A methionine sits amid a largely nonpolar helical patch on the target, the ubiquinone biosynthesis O-methyltransferase of Actinobacillus pleuropneumoniae serotype 7. A 68-residue minibinder with three helices is modelled against this patch. All structures and binding effects here are computed, and none is measured.

Target sequence: MNNIDQTELDKFEKMAATWWDPNGSFKPIHLLNPLRLDYIQQKANGLFGKKVLDVGCGGGILSEAMAKAGANVTGIDMTTEPLDVARKHAEESGLTIDYRQTTIEDFVQNQTACHAEKFDVITCMEMLEHVPDPLSIIQSCKALLKPDGVLFFSTINRTLKAYMLVIIGAEYVLKMLPKGTHEFEKFIKPAELLNWCDMANLRCQEMKGYHFNPLTEKFWLNNDVSCNYIAMLK

Starting binder: SYKFNTPRSRRILKEFLEAAREFAEIVGFSEEEYEYQKRLLIEMLEEFDDETREKMLKRVLELIRKRR

Predicted starting complex, target first:
């Protein structure tokens, strides 16, 4: 009984070699990363010295940014090649990051058995739409969060607008084209996320939408959550 | 933004809305949800020219046909 969609893992495994190419398959994430880091730092009142867990860390783009901001980062992912890329890239950058291949559910069991200290900040970016049971991820995040800790989820709203924009983005910069309407059904409405968070005793403090200008290649945040969005919870 | 004020743009919008209705039936939107989703879709299409709109439409139609 594992919360893994092997088809989704296989997609990310195939893209490992270009993860850190700023013009590769993950260009949109590289462009977004400064904005999401700034938001996380602002809401966490800085990351220096904080114990941070990056859930679904992939090739380590956000994990490294948080480590550069002074956080003690643990990154977890189920992929193999992306994590190997993440480890190598962190070494080349002179960063120490604890990367582990595990589900968050197994990580909870490990951390509980070891009586490990909980986290000040947990990030789970663009991951919930890729797993069979998003509530399980959210509950696991809550279990690992300090009482005064802060949790960030980002995902994509279930709108035709968002689906069409994914199609356009995938044709230009990201090779993860939708295969059919079942990808649309994996998108997560804000109300669904908030309900799962309520079930896990997490209260949403803020929710913002991501927006992009292709002429400037800049992202910005506002209150329009019709596409991709980020939520801060305690 | 780009209006729907030419024969080409109006034809493209009509085809988009027909595809959106078919998609909505496949995924099971209520009428209230469909009207909300349609409004968002139209607002989004206003940000793209007709050439880009046609590329989007072609891809959507391929996805719909592939499911049959």
């Amino acid at each position: 009984m594992n919360n893994i969609d092997q088809t989704e893992l296989d997609k990310f495994e195939k893209m490992a070699a270009t993860w850190w190419d700023p013009n590769g398959s993950f260009k949109p994430i590289h462009l977004l990363n400064p904005l999401r880091l700034d938001y996380i730092q602002q809401k966490a009142n800085g990351l220096f010295g904080k114990k941070v867990l990056d859930v679904g860390c992939g090739g380590g783009i956000l994990s490294e940014a948080m480590a550069k901001a002074g956080a003690n980062v643990t990154g977890i992912d189920m992929t193999t090649e992306p994590l190997d890329v993440a480890r190598k890239h962190a070494e080349e950058s002179g960063l120490t990051i604890d990367y582990r291949q595990t589900t968050i559910e197994d990580f909870v069991q490990n951390q509980t058995a070891c009586h490990a200290e909980k986290f000040d900040v947990i990030t789970c970016m663009e991951m919930l739409e890729h797993v069979p049971d998003p509530l399980s991820i959210i509950q696991s995040c809550k279990a690992l969060l300090k009482p005064d800790g802060v949790l960030f989820f980002s995902t994509i709203n279930r709108t035709l607008k968002a689906y069409m924009l994914v199609i356009i983005g995938a044709e230009y910069v990201l090779k993860m084209l939708p295969k059919g309407t079942h990808e649309f059904e994996k998108f997560i409405k804000p109300a669904e996320l908030l309900n799962w968070c309520d079930m896990a005793n997490l209260r949403c403090q803020e929710m913002k939408g991501y927006h992009f200008n292709p002429l400037t290649e800049k992202f910005w945040l506002n209150n329009d959550v019709s596409c991709n969005y980020i939520a801060m919870l305690k | 933004s780009y209006k729907f004020n030419t024969p080409r743009s109006r034809r493209i919008l009509k085809e988009f809305l027909e595809a959106a209705r078919e998609f909505a039936e496949i995924v099971g939107f209520s009428e209230e949800e469909y009207e909300y989703q349609k409004r968002l879709l139209i607002e989004m299409l206003e940000e793209f020219d007709d050439e880009t709109r046609e590329k989007m439409l072609k891809r959507v139609l391929e996805l719909i046909r592939k499911r049959r």

That methionine, target Met164, initially meets binder Phe16, Met44, Met56 and Val60. Binder Phe23, Val27 and Phe29 gather around target Phe184, while binder Glu33 forms a salt bridge with target Lys189.

## Candidate 1

With Phe23Ile/Leu40Thr/Met56Ile, the binder is predicted to grip the target far worse than the starting design. Beforehand, binder Phe23 lies against target Leu160, Tyr163, Thr181 and Phe184, binder Leu40 against target Thr159 and Ser226, and binder Met56 against target Met164 and Ile168. The variant cannot be placed reliably. Shorter, beta-branched side chains on all three helices may fail to reach these partners. The start stays.

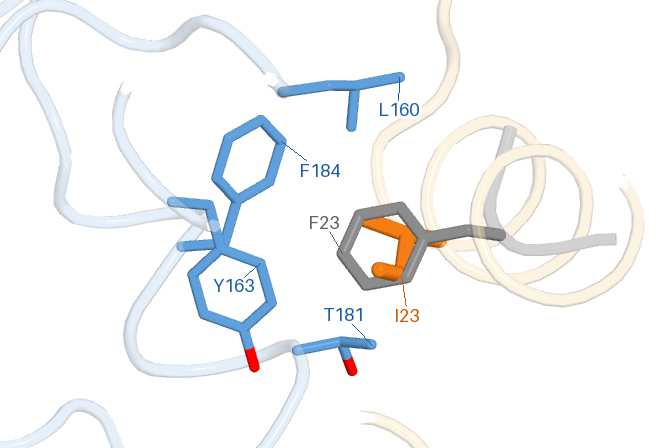
Binder Phe23Ile, old side chain gray and new orange, with target Leu160, Tyr163, Thr181 and Phe184 in blue. In every panel, a dashed line is a polar contact in that particular model; a bond that most other predictions lack is treated as absent in the text.

## Candidate 2

Variant Thr52Ile/Leu63Gln has a predicted affinity about level with the start. On helix 3, binder Leu63 touches target Tyr163, Ile167 and Lys179, whereas Gln63 keeps only the tyrosine and hydrogen-bonds to it. Binder Ile52 grazes target Ile168 and Tyr172, where threonine has no lasting contact. The new bond may offset the lost packing. Neither mutation is kept.

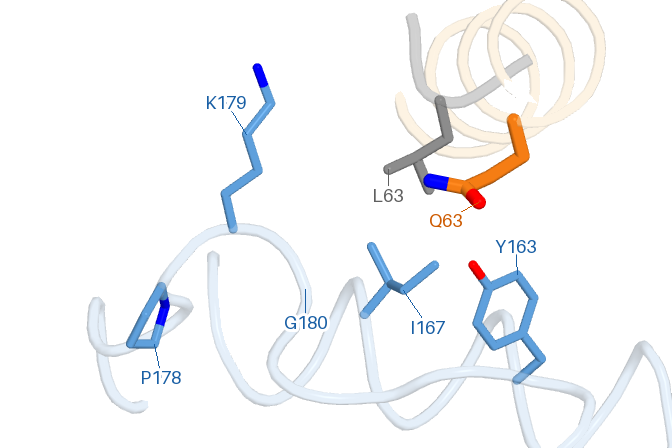
Binder Leu63Gln beside target Tyr163, Ile167 and Lys179.

## Candidate 3

Ala20Met/Phe29Ala/Arg67Asn is expected to make a far poorer binder than the start, which is retained. Originally, binder Phe29 covers target Leu160 and Phe184, binder Arg67 hydrogen-bonds to target Thr181, and binder Ala20 just brushes target Leu160. No dependable complex emerges afterward. The missing ring, the shorter reach at 67 and crowding at 20 are all possible causes.

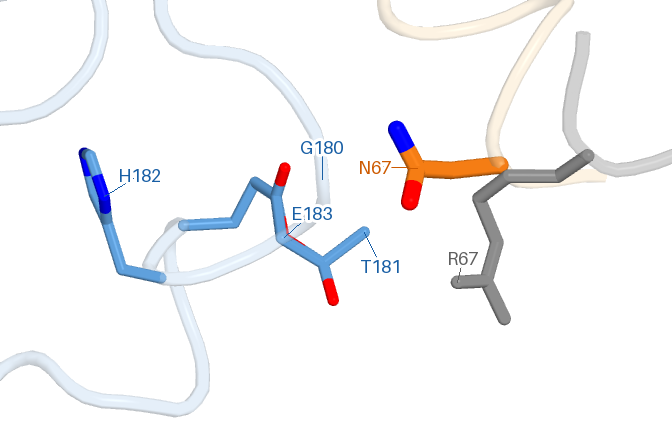
Binder Arg67Asn near target Gly180, Thr181 and His182.

## Candidate 4

With Met56Trp/Leu63Asn, the modelled grip is probably worse than at the start. Binder Trp56 keeps target Ile168 but leaves Met164, reaching Pro214 and Leu215 and hydrogen-bonding to Tyr172. Binder Asn63 adds hydrogen bonds to target Tyr163 and the Pro178 backbone. Meanwhile, binder Met44 loses target Met164 and Leu165, suggesting that the bulky indole shifts the binder off the central patch. The start stands.

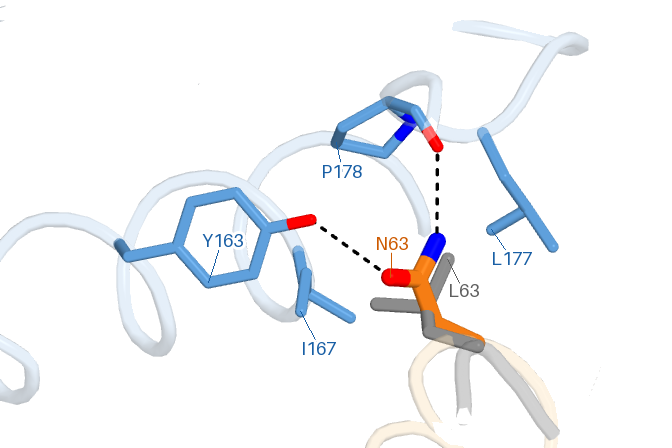
Binder Leu63Asn, with the old binder overlaid on the new pose, near target Tyr163, Ile167 and Pro178.

## Candidate 5

Variant Phe23Asp/Gln37Ile/Val60Tyr shows a large drop in predicted affinity from the start and is set aside. Its position on the target is uncertain, so only the old contacts offer clues. Binder Asp23 puts a charge where a ring meets mostly nonpolar partners. Binder Ile37 cannot reproduce glutamine's hydrogen bonds to the backbone of target Arg158 and Leu160, and binder Tyr60 may overfill valine's space beside target Met164.

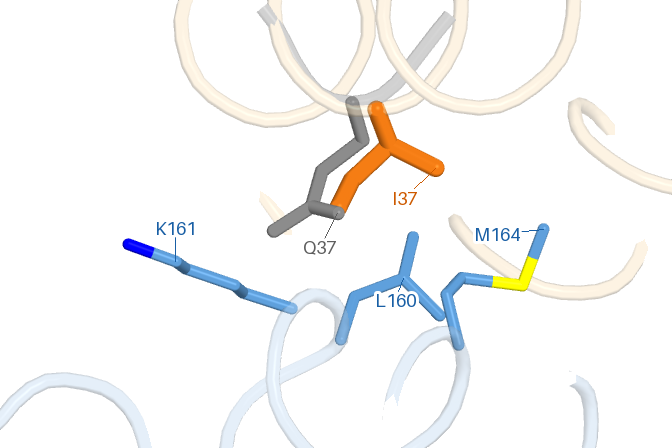
Binder Gln37Ile, with the old binder overlaid on the new pose, near target Leu160, Lys161 and Met164.

## Candidate 6

Tyr34Phe/Thr52Ile is predicted to make a better binder than the start. Neither position holds a consistent target contact before or after, so the contacts do not explain the gain. Both mutations remove a hydroxyl, which might improve the binder's own packing. This becomes the best design so far.

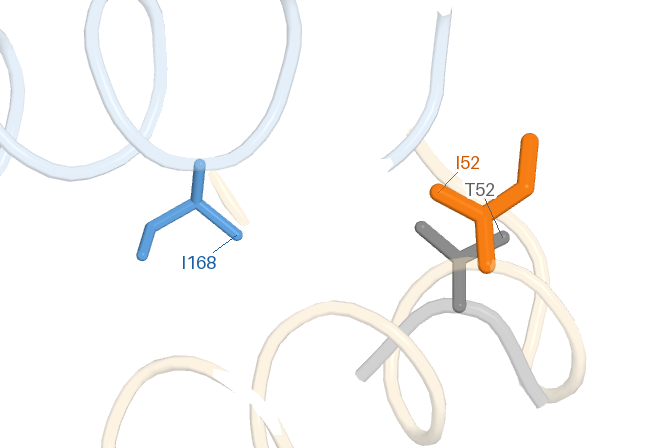
Binder Thr52Ile with target Ile168.

## Candidate 7

With Arg59Lys/Arg67Lys, the binder is computed to hold the target less well than the best design so far. Binder Lys59 gains target Ile167, where Arg59 has no settled partner in the current model. Binder position 67 trades a salt bridge with target Glu185 for a hydrogen bond to Thr181, and binder Met56 loses target Met164. These losses may outweigh the added packing around target Thr181. Both arginines stay.

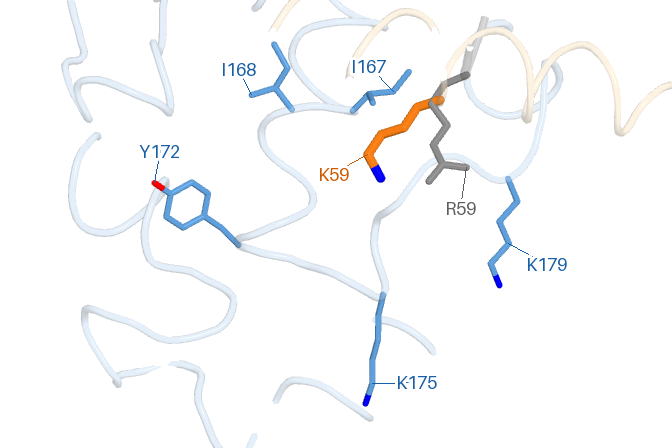
Binder Arg59Lys near target Ile167, Ile168 and Tyr172.

## Candidate 8

Variant Gln37Asn/Lys55Arg slightly raises predicted affinity over the best design so far. On helix 2, binder Asn37 gives up target Thr159 but preserves the hydrogen bond to the Leu160 backbone. Binder Arg55 rests against target Tyr172 and hydrogen-bonds to it, where lysine makes no lasting contact. Binder Leu41 also reaches target Leu160. The shorter amide may seat the helix closer, or the broad guanidinium may help. Both mutations carry forward.

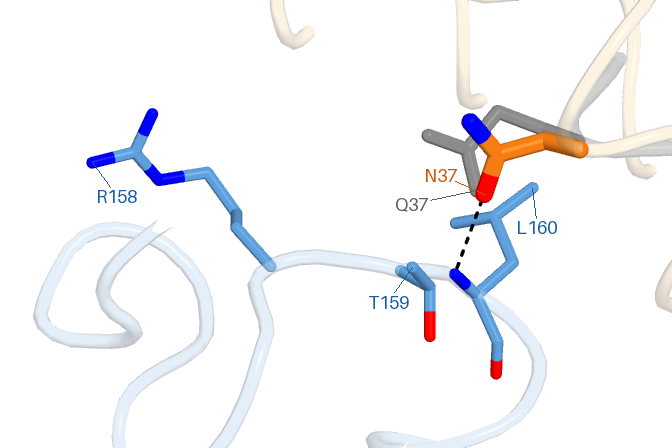
Binder Gln37Asn beside target Arg158, Thr159 and Leu160.

## Candidate 9

Ile52Thr/Val60Leu is expected to bind on par with the best design so far and is not adopted. Binder Leu60 meets target Met164 as valine does, and position 52 remains without a regular partner. Binder Phe23, Val27 and Phe29 shed some packing at no evident net cost. The tolerated return to threonine hints that binder Phe34 matters more in candidate 6, though nothing isolates it.

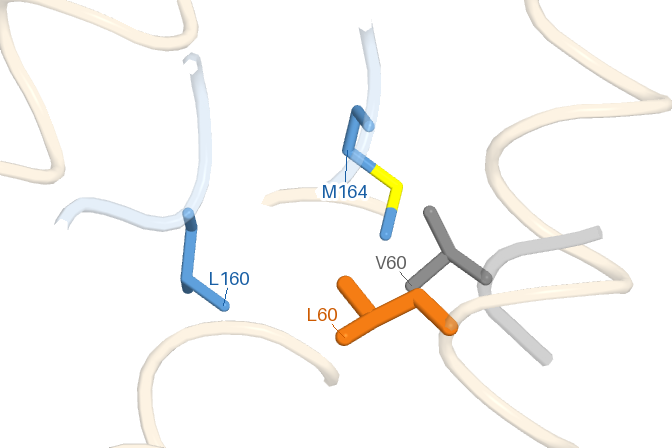
Binder Val60Leu with target Leu160 and Met164.

## Candidate 10

With Phe29Trp/Leu40His, the predicted grip is weaker than in the best design so far. Binder His40 gains a hydrogen bond to target Ser226 but loses leucine's contact with Thr159. In the binder's loop, Trp29 keeps target Leu160 and loses Phe184, which also parts from binder Val27. The larger ring may disrupt that nonpolar cluster. Both mutations are dropped.

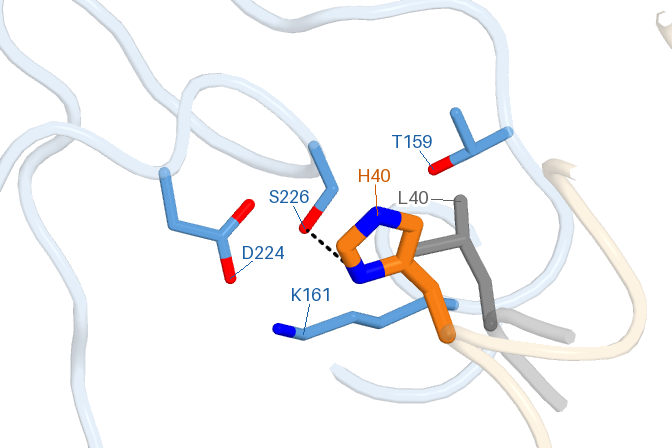
Binder Leu40His among target Thr159, Lys161 and Ser226.

## Candidate 11

Variant Arg59Leu/Val60Leu/Leu63Gln increases computed affinity relative to the best design so far. Binder Leu59 forfeits arginine's salt bridge with target Glu171, keeps Ile167 and adds Ile168 and Pro178, a surface suited to a hydrocarbon side chain. Binder Leu60 stays on target Met164, and binder Gln63 exchanges contact with target Ile167 for a hydrogen bond to Tyr163. The latter two mutations appear earlier in neutral candidates, so the gain could come from position 59 or from the combination. All three carry forward.

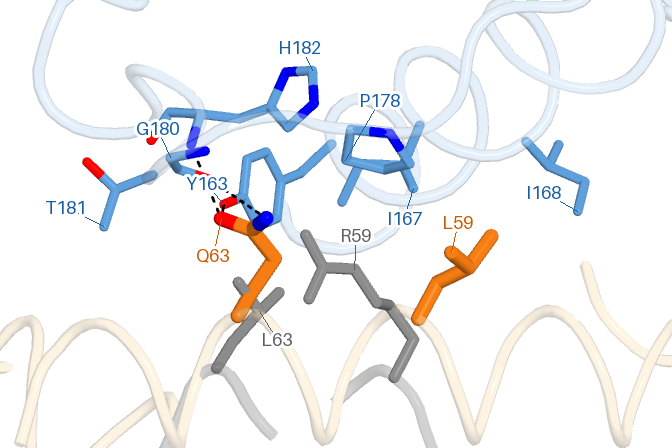
Binder Arg59Leu/Leu63Gln with target Tyr163, Ile167, Ile168 and Pro178.

## Candidate 12

Leu59Lys/Gln63Glu/Arg67Lys is predicted to bind about as well as the best design so far, which stays. Binder Lys59 retains only target Ile167, but binder Glu63 preserves the hydrogen bond to target Tyr163, and binder Arg55 picks up target Tyr172. Unlike in candidate 7, binder Lys67 keeps the salt bridge with target Glu185, which may help explain why the same lysines are tolerated here.

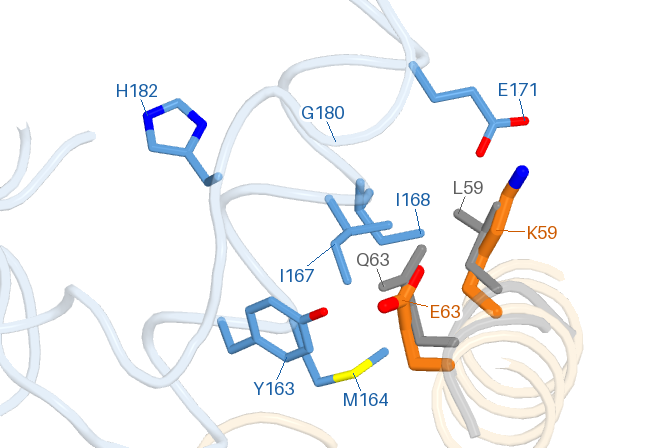
Binder Leu59Lys/Gln63Glu near target Tyr163, Ile167 and Ile168.

## Candidate 13

With Phe16Tyr/Asn37Met, the binder is modelled to grip far worse than the best design so far. Either ring at binder position 16 only skims target Met164. Binder Met37 touches target Thr159 but loses asparagine's packing and backbone hydrogen bond at Leu160. Losing that polar anchor is a plausible cause, although the added hydroxyl at 16 could also disturb the binder's core. Neither mutation is retained.

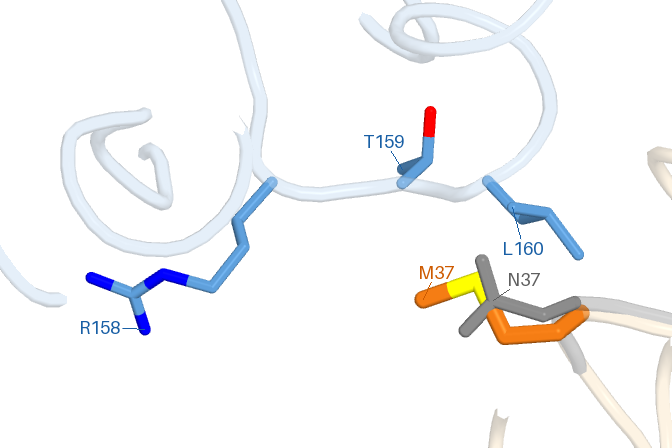
Binder Asn37Met beside target Arg158, Thr159 and Leu160.

## Candidate 14

Variant Ala20Ile/Met44Ile/Lys66Phe falls slightly below the best design so far in predicted affinity and is left behind. Binder Ile20 and Phe66 replace glancing contacts with fuller ones, on target Leu160 and His182 respectively. Binder Ile44 keeps target Lys161 and Leu165 but loses Met164, and binder Phe23 and Met56 also lose some packing. Gains at the edges apparently fall short of losses at the centre.

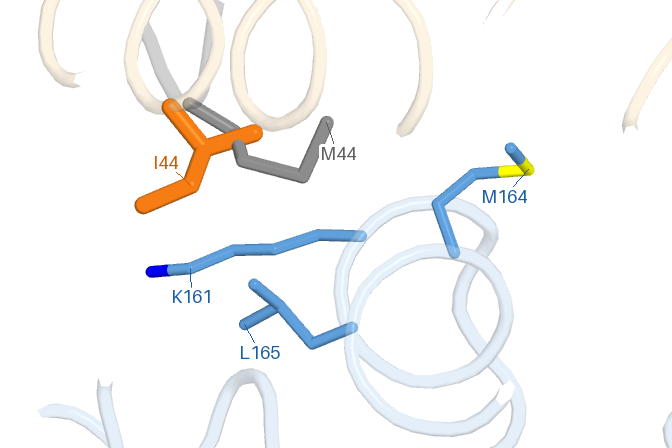
Binder Met44Ile with target Lys161, Met164 and Leu165.

## Candidate 15

Leu59Tyr/Gln63Ser is expected to bind on a level with the best design so far and does not replace it. Binder Tyr59 keeps target Ile167 and Pro178 while swapping Ile168 for Leu177. Binder Ser63 hydrogen-bonds to target Tyr163 as glutamine does. Both replacements seem to do much the same work as their predecessors.

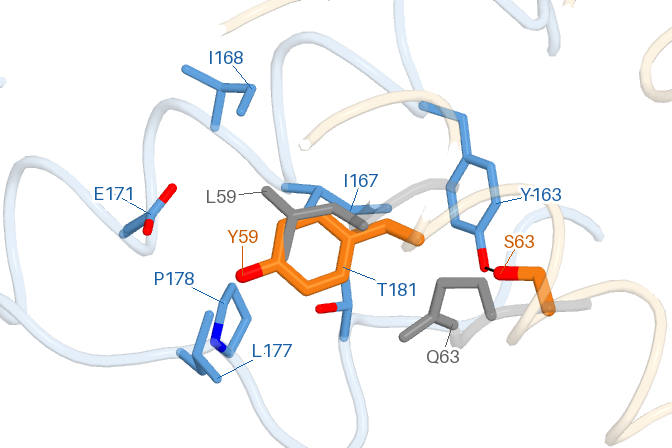
Binder Leu59Tyr/Gln63Ser near target Tyr163, Ile167, Leu177 and Pro178.

## The resulting design

Candidate 11 is the best overall and is predicted to bind far better than the start, with a confidently modelled interface. It carries Tyr34Phe/Gln37Asn/Thr52Ile/Lys55Arg/Arg59Leu/Val60Leu/Leu63Gln.

Final binder: SYKFNTPRSRRILKEFLEAAREFAEIVGFSEEEFEYNKRLLIEMLEEFDDEIRERMLKLLLEQIRKRR

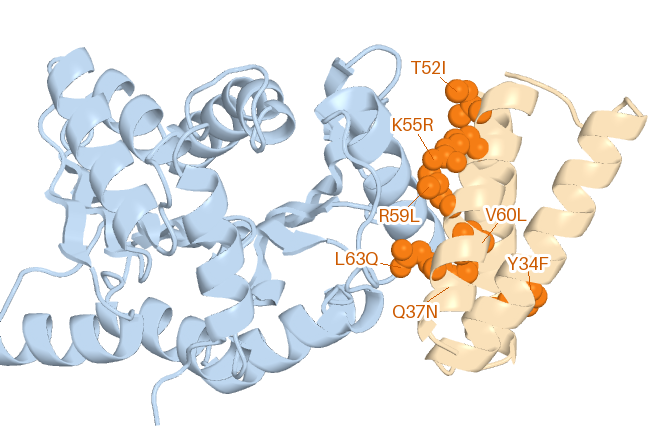
The final complex, target pale blue and binder pale orange, with side chains that differ from the start as orange spheres.

## What the target wants

The predictions favor continuous nonpolar cover. Binder Phe23, Val27 and Phe29 surround target Phe184, binder Met44, Met56 and Leu60 enclose target Met164, and binder Leu59 spans target Ile167, Ile168 and Pro178. Binder Leu40 and Leu41 extend the cover across target Thr159 to Lys161.

Around this core, they favor an amide at binder position 37 for the target Leu160 backbone and accept glutamine, glutamate or serine at 63 as a partner for target Tyr163. Binder Glu33, Arg55 and Arg67 supply charges opposite target Lys189, Glu171 and Glu185, respectively.

Because mutations always come in groups, the cautions are inferences. The predictions argue against a nonpolar residue at binder position 37, replacing the phenylalanines at 23 or 29, and trading packing on target Met164 or Phe184 for extra contacts at the rim.